Q: The target is a SnoaL-like domain-containing protein from an unclassified Porticoccaceae bacterium, or possibly one domain of it: MKSVEQRIQTLEDRQALQELTSSYLIALDDAADLEQLLNHFTDDAVFDMTALDYPTFEGMAALRELFTGAFASMNHSAHYATNFKIDSLEQDRASARTHAMGMGVPVEGESVLFYVQYHLQFQRINGNWKIKSLRGQPLMPIS

The starting binder is a nanobody, numbered sequentially rather than by an antibody scheme: QVQLQESGGGLVQPGGSLRLSCAASGTPFSPFGLGWYRQAPGKERELVASIFVGGGIRYAESVEGRFTISRDNVKNTLYLQMNSLKPEDTAMYYCRDFLYGSWGQGTQVTVSS

Structure prediction before any mutation:
Amino acid sequence: MKSVEQRIQTLEDRQALQELTSSYLIALDDAADLEQLLNHFTDDAVFDMTALDYPTFEGMAALRELFTGAFASMNHSAHYATNFKIDSLEQDRASARTHAMGMGVPVEGESVLFYVQYHLQFQRINGNWKIKSLRGQPLMPIS
Amino acid sequence: QVQLQESGGGLVQPGGSLRLSCAASGTPFSPFGLGWYRQAPGKERELVASIFVGGGIRYAESVEGRFTISRDNVKNTLYLQMNSLKPEDTAMYYCRDFLYGSWGQGTQVTVSS
Repeated sequence: MKSVEQRIQTLEDRQALQELTSSYLIALDDAADLEQLLNHFTDDAVFDMTALDYPTFEGMAALRELFTGAFASMNHSAHYATNFKIDSLEQDRASARTHAMGMGVPVEGESVLFYVQYHLQFQRINGNWKIKSLRGQPLMPIS
Repeated sequence: QVQLQESGGGLVQPGGSLRLSCAASGTPFSPFGLGWYRQAPGKERELVASIFVGGGIRYAESVEGRFTISRDNVKNTLYLQMNSLKPEDTAMYYCRDFLYGSWGQGTQVTVSS
């Protein structure tokens, strides 16, 4: 039987995981503070969009390269995450899925649009949740 | 709408060299990132090399030290210099613009004695 304190911690953790995911996407779209964006991730985090024929980025140096490029390539972007579902929640580890629709206006060229499912793994580091891995799967073919 | 066209493939003996080119038209390459992929018959397409605006160049382990990726922003062209070619490098080679998700039609590289 869970204590009241354990039940409250579980609710706070569930809210914190959703907030972290939303905060990451907002930081990505704002494109204003690279270090603040990177602080959403663990030092050894994995960003894996290989299902979209993308290279994998592992660790903070690689993530910095990725997000530097993302900030440089877009004049405007928006990421909308819905259907956030926590699949597992332990004291210091968690996993979730969410559906994301992303759109952007590149610095040159036509707008882009994608529909993906994100699979996230989280780790608590010094009392704060961080993204340990983010993997994308395409939701549908885009003609 | 970026349109990509690879060229420079061909038949070469083991140990030889080829330089692949990928030209973008319609719209220039994005500033985000570009890559070369290859697909051998009966195999899945695999990443060979990538170059990102943040300075990151990455190679597949099987080609590191032999292949060099580069881009020329003035000519709007991506290159793959392939040295010390082996029969295992035989494949259709494709370029990709990672921002737009675009693919070229491919250029065949065949390494045989």

Where does it sit?

A: It covers the target's Leu52–Phe57 loop, the helix around Gly69 and the stretch from Pro106 to Gly109. The binder's CDR1 reaches the helix and that last stretch, CDR2 meets the loop and helix, and CDR3 spans the loop and target Pro106. Framework residues Tyr37, Leu47 and Trp103 add contacts with the loop. All structures and outcomes here are computed predictions, untested by experiment.

Q: What happens with T27H in CDR1 and F52Y in CDR2?

A: The mutant underperforms the starting design in silico. Binder Thr27 originally rests on target Gly109, and binder Phe52 on target Pro55 and Phe57. The larger, polar-tipped replacements may fit less well, but the mutant has no reliable pose to show this. The start remains the baseline, the best design so far.

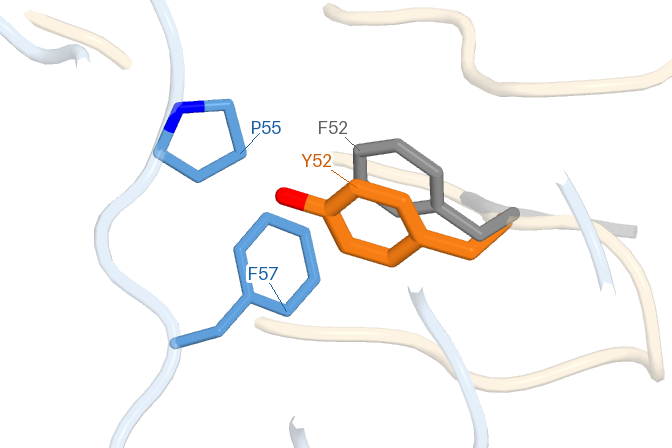
F52Y overlaid on the earlier pose beside target Pro55 and Phe57, with the old side chain gray, the new one orange and target residues blue. These views use one predicted model apiece and draw its polar contacts as dashes; the text goes by what most predictions agree on, which may be fewer bonds.

Q: What about P28S in CDR1 with G55D in CDR2?

A: This is a better predicted binder, and both mutations enter the baseline. Binder Pro28 only leans on target Glu108, whereas serine's hydroxyl hydrogen-bonds to it. Binder position 55 makes no lasting contact either way. Elsewhere, binder Val53 gains target Thr68 and binder Phe32 leaves target Ser73. The new bond plausibly helps, though neither mutation is tried alone.

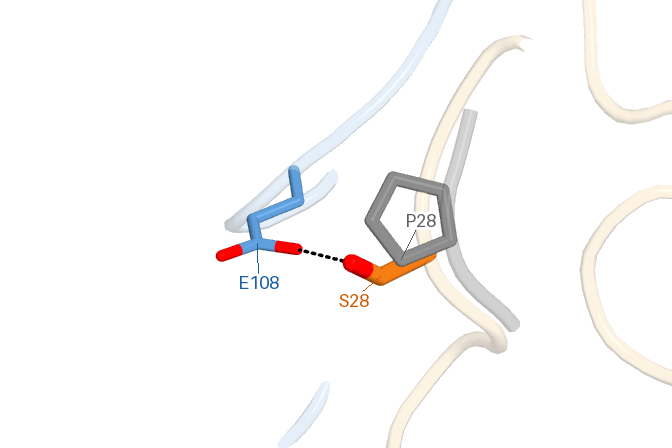
P28S beside target Glu108.

Q: And G54D in CDR2 with F98Y in CDR3?

A: The pair is predicted to be helpful and is kept. Like phenylalanine, binder Tyr98 lies against target Tyr54 and Pro55, with a backbone hydrogen bond to the former. Binder Asp54 finds no steady partner. The new hydrogen bonds appear elsewhere, from binder Thr27 to target Glu108 and from binder Arg58 to the backbone of target Thr56, so the benefit may be indirect.

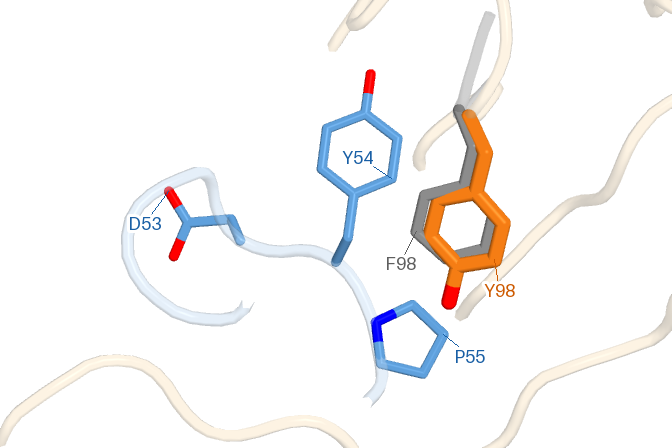
F98Y with target Asp53, Tyr54 and Pro55.

Q: How do P31I in CDR1 and R58Q in CDR2 fare?

A: The mutant outperforms the baseline in silico and replaces it. Binder Ile31 covers target Ala72 as well as Ser73, which proline already touches. Binder Gln58 only grazes the loop, giving up arginine's salt bridge to target Glu65, its bond to target Thr56 and its packing on target Phe57. Meanwhile, the backbone of binder Gly56 bonds to that glutamate, and binder Tyr100 reaches target Gly109. These gains may outweigh the losses.

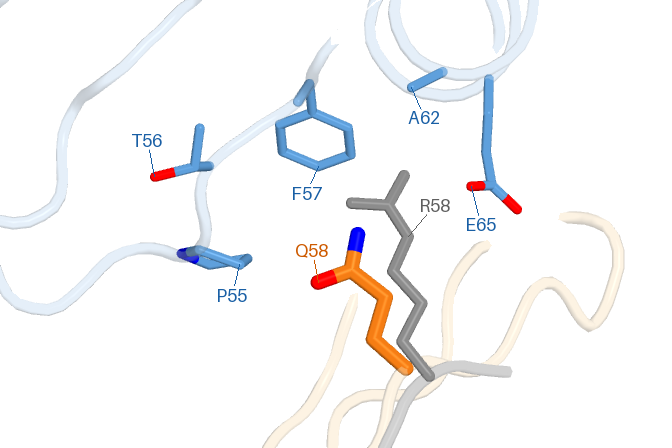
R58Q near target Pro55, Thr56, Phe57 and Glu65.

Q: What comes of F32Y in CDR1 with R96L in CDR3?

A: The result is a far poorer predicted binder, with no dependable pose. In the baseline, binder Phe32 lies on the helix at target Leu66, Gly69, Ala70 and Ser73, while binder Arg96 hydrogen-bonds to the backbone of target Leu52 and Asp53. Tyrosine adds a hydroxyl at a largely nonpolar patch, and leucine cannot make arginine's bonds. Either could be responsible.

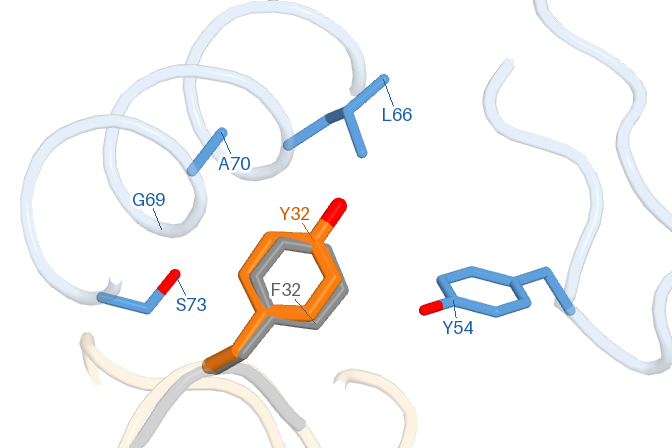
F32Y beside target Leu66, Gly69, Ala70 and Ser73.

Q: What about F32E with V53K in CDR2?

A: Together they are predicted to be very harmful, and the binder's placement becomes uncertain. Binder Phe32 and Val53 both cover target Gly69, with the valine also touching target Thr68. A glycine leaves the helix surface open to close nonpolar packing, so two charged side chains probably suit it badly.

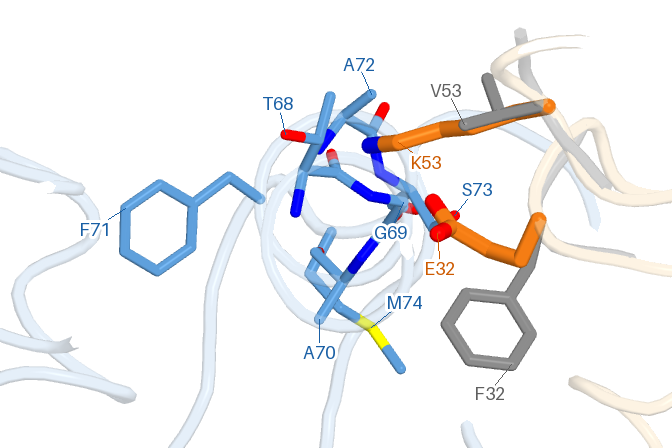
F32E and V53K overlaid on the earlier pose, along target Thr68 to Met74.

Q: And F32I with F52T?

A: This mutant underperforms badly in silico and has no trustworthy pose. Binder Phe32's ring on the helix goes, as does binder Phe52's against target Pro55, Phe57 and Glu65. Smaller, branched side chains probably cannot fill the same space, though the blame cannot be divided.

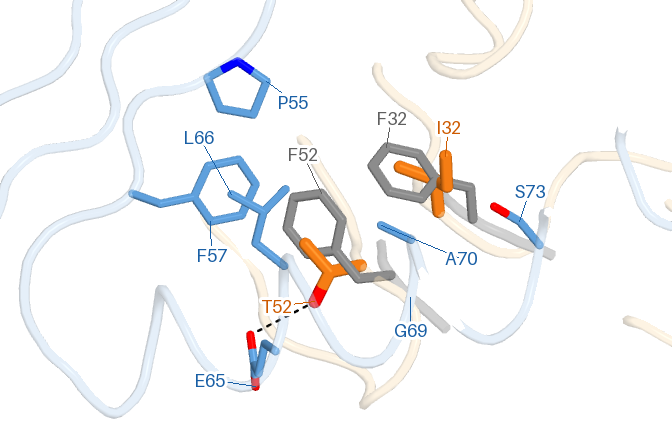
F32I and F52T with target Pro55, Phe57, Leu66 and Gly69.

Q: What does R96L do alone?

A: It is predicted to be severely harmful, and no convincing pose survives. Binder Arg96 donates hydrogen bonds to the backbone of target Leu52 and Asp53, and leucine has no side-chain donor, so those bonds likely anchor the interface. This mutation could also account for the earlier F32Y pairing, leaving that tyrosine's own effect unknown.

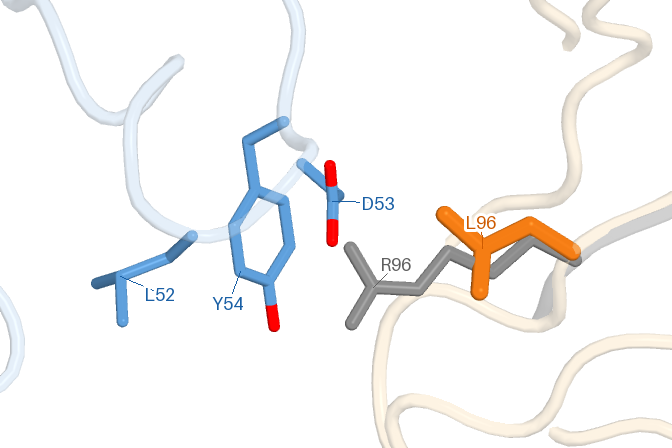
R96L beside target Leu52, Asp53 and Tyr54.

Q: How does Y98W in CDR3 compare?

A: It makes a much poorer predicted binder. Binder Trp98 still sits on target Tyr54 and Pro55 and makes a backbone hydrogen bond there. However, binder Phe52 loses target Pro55, binder Gly56 its bond to target Glu65, and binder Leu99 its contact with target Ser73. The larger ring may nudge its neighbors out of place.

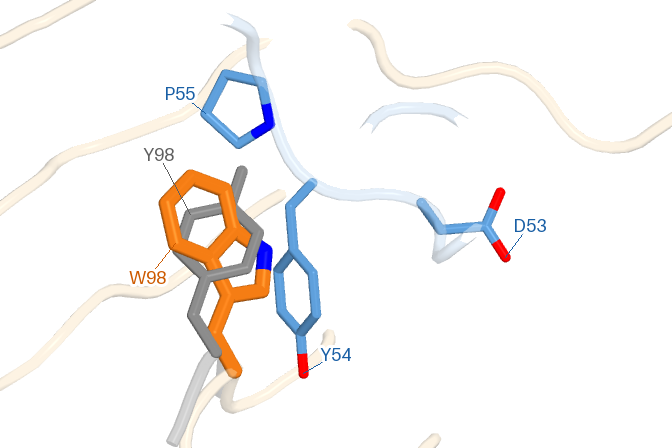
Y98W with target Asp53, Tyr54 and Pro55.

Q: What about F29L in CDR1?

A: It is predicted to be harmless but no improvement, so the baseline keeps phenylalanine. Neither side chain touches the target consistently, which probably explains the tolerance. Binder Tyr100 slips off target Gly109 at no evident cost.

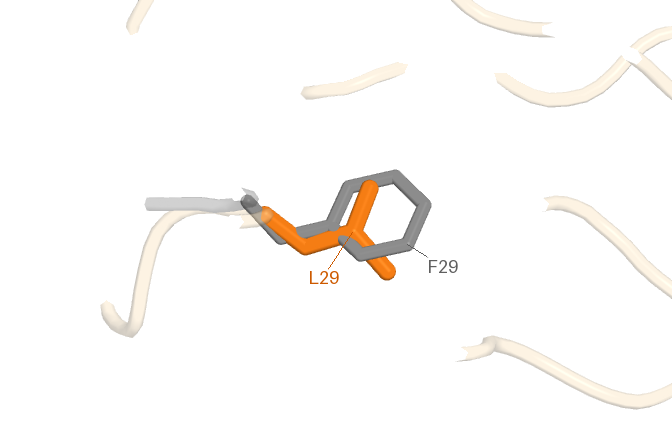
F29L, with no target residue close enough to draw.

Q: And R96Q with L99T, both in CDR3?

A: In silico, the mutant underperforms by a wide margin, and its pose is unresolved. Glutamine can donate hydrogen bonds, but it is shorter than binder Arg96 and uncharged, so it may miss the target backbone. Threonine offers less nonpolar surface than binder Leu99 presents to target Ser73, Met74 and Pro106. Either loss could matter.

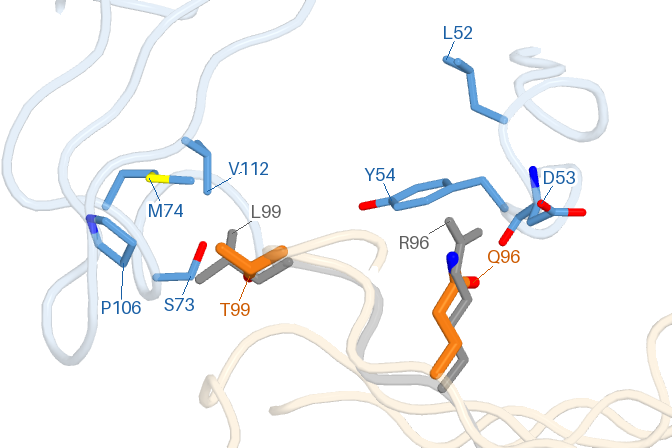
R96Q and L99T with target Leu52, Asp53, Met74 and Pro106.

Q: What happens with S50E and G56N in CDR2?

A: The combination is predicted to be strongly harmful, with no credible pose. Binder Ser50 just brushes target Pro55, and binder Gly56 bonds through its backbone to target Glu65. Glutamate may bring unwelcome bulk and charge beside the proline, or asparagine may disturb the binder's loop.

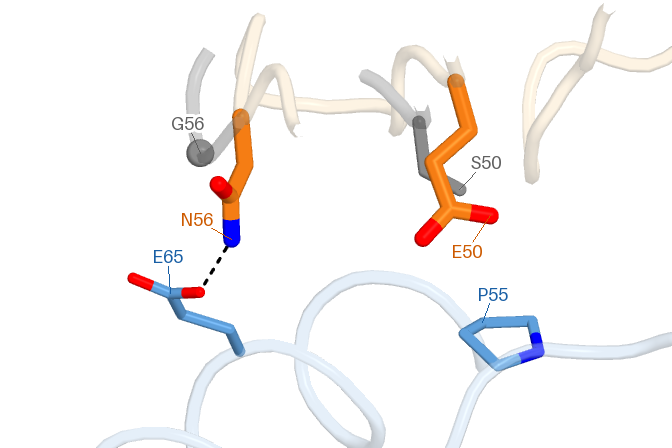
S50E and G56N near target Pro55 and Glu65.

Q: What about G56Y by itself?

A: It outperforms the baseline in silico and is carried forward. Glycine's backbone bond to target Glu65 gives way to a ring lying against target Phe57, Ala62 and Glu65, although binder Phe52 no longer touches that glutamate. The tyrosine probably helps by covering surface between the target's loop and helix that glycine cannot reach.

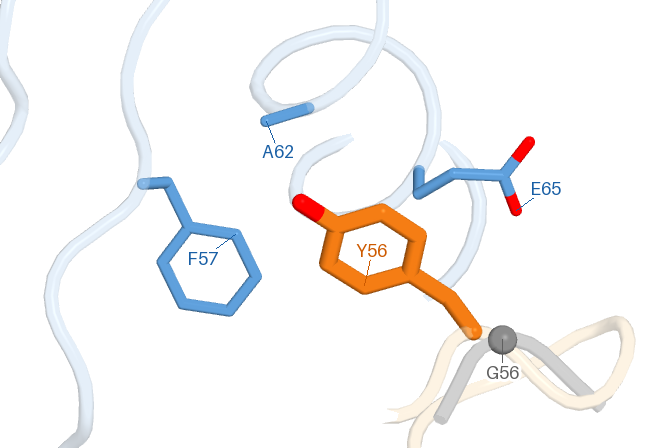
G56Y beside target Phe57, Ala62 and Glu65.

Q: How do the reversions D54G and Q58R fare?

A: They give a far poorer predicted binder. Binder Asp54 now lies near the like-charged target Glu65, so its removal might seem a relief. Binder Arg58 keeps the bond that glutamine by now makes to the backbone of target Thr56, but does not regain its salt bridge. Binder Thr27 loses its bond to target Glu108. These contacts hardly explain so large a drop.

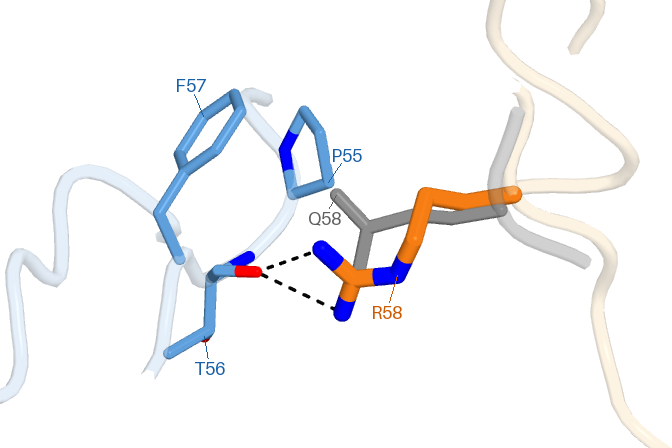
Q58R with target Pro55, Thr56 and Phe57.

Q: And S28T in CDR1 with Q58N in CDR2?

A: The pair is predicted to be harmful. Binder Asn58, one carbon shorter than glutamine, loses the bond to target Thr56 and only skims target Pro55. Binder Thr28 bonds to target Glu108, which Ser28 now scarcely touches, but binder Thr27 lets go of it. Binder Tyr100 gains target Val112. The shorter reach at position 58 is a plausible cause, though not an isolated one.

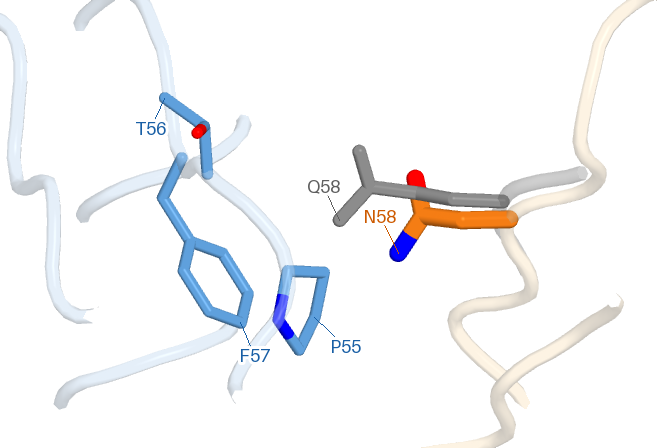
Q58N near target Pro55, Thr56 and Phe57.

Q: What comes of the reversions Y56G and Y98F?

A: The mutant underperforms heavily in silico. Binder Gly56 gives up the ring's packing on target Phe57, Ala62 and Glu65, while binder Phe98 keeps tyrosine's contacts. Binder Thr27 also loses its bond to target Glu108, and binder Leu99 leaves target Ser73. The missing ring fits the G56Y result, but the lost hydroxyl at position 98 may contribute too.

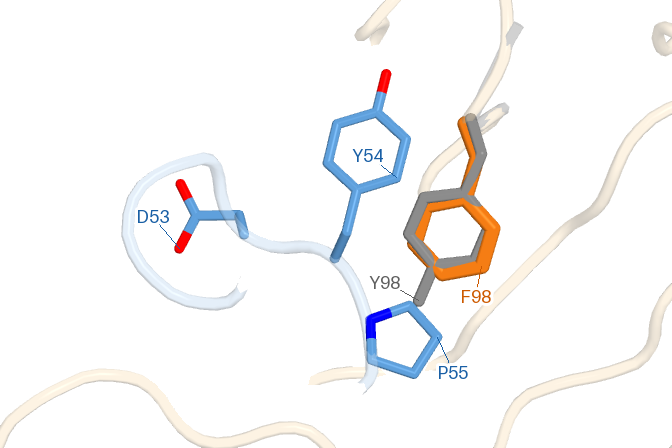
Y98F with target Asp53, Tyr54 and Pro55.

Q: What about F52Y in CDR2 with Y100S in CDR3?

A: This is a poorer predicted binder. Binder Tyr52 keeps phenylalanine's contacts with target Pro55 and Phe57. Binder Ser100 only grazes target Val112, losing tyrosine's packing on target Pro106 and Gly109 and its bond to the backbone of target Glu108. New contacts from binder Ser28 to target Glu108 and binder Arg96 to target Tyr54 do not compensate. Y100S looks the likelier cause, although both mutants containing F52Y do worse.

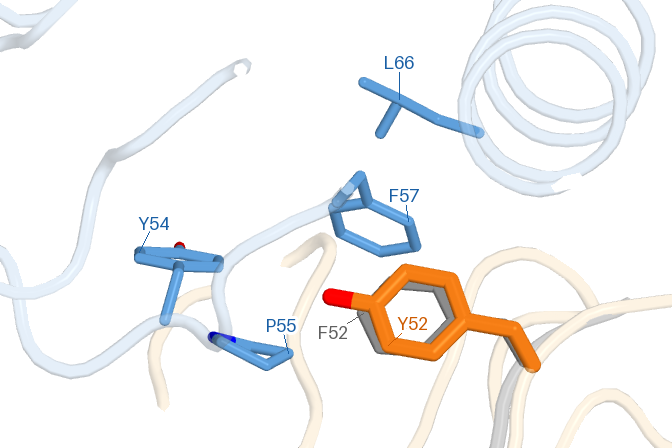
F52Y beside target Tyr54, Pro55, Phe57 and Leu66.

Q: Which design is best overall?

A: The one carrying P28S, P31I, G54D, G55D, G56Y, R58Q and F98Y. It is a far better predicted binder than the start, with a confidently modelled interface.

Its sequence is: QVQLQESGGGLVQPGGSLRLSCAASGTSFSIFGLGWYRQAPGKERELVASIFVDDYIQYAESVEGRFTISRDNVKNTLYLQMNSLKPEDTAMYYCRDYLYGSWGQGTQVTVSS

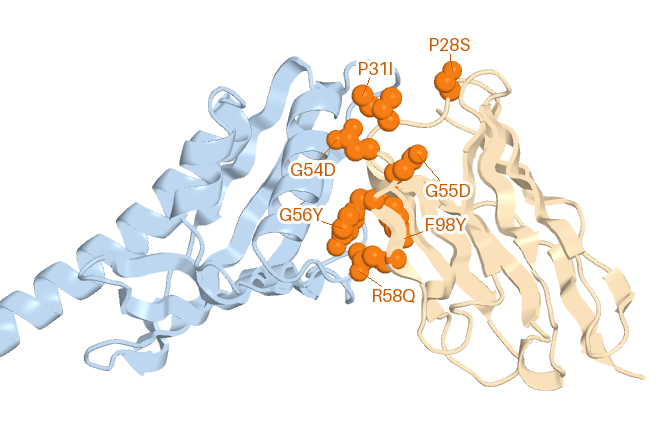
The final complex, with the target pale blue, the binder pale orange and the changed side chains as orange spheres.

Q: What does this target want from a binder?

A: The predictions favor arginine at binder position 96, bonding to the backbone of target Leu52 and Asp53, and tyrosine at binder position 56, covering target Phe57, Ala62 and Glu65. Single mutations support both. Binder position 98 suits tyrosine against target Tyr54 and Pro55, with tryptophan apparently too large.

Paired mutations give weaker support for the rest of the binder. They favor nonpolar Ile31, Phe32 and Val53 on the target helix, Phe52 on target Pro55 and Phe57, and Leu99 and Tyr100 around target Pro106. They also favor Gln58 reaching the backbone of target Thr56, and a hydroxyl at binder position 27 or 28 for target Glu108.

The predictions argue against replacing binder Arg96, putting charges against target Gly69 or shrinking the interface's aromatic rings. They also caution against judging by charge alone, since the best design gives up a salt bridge and tolerates an aspartate near target Glu65.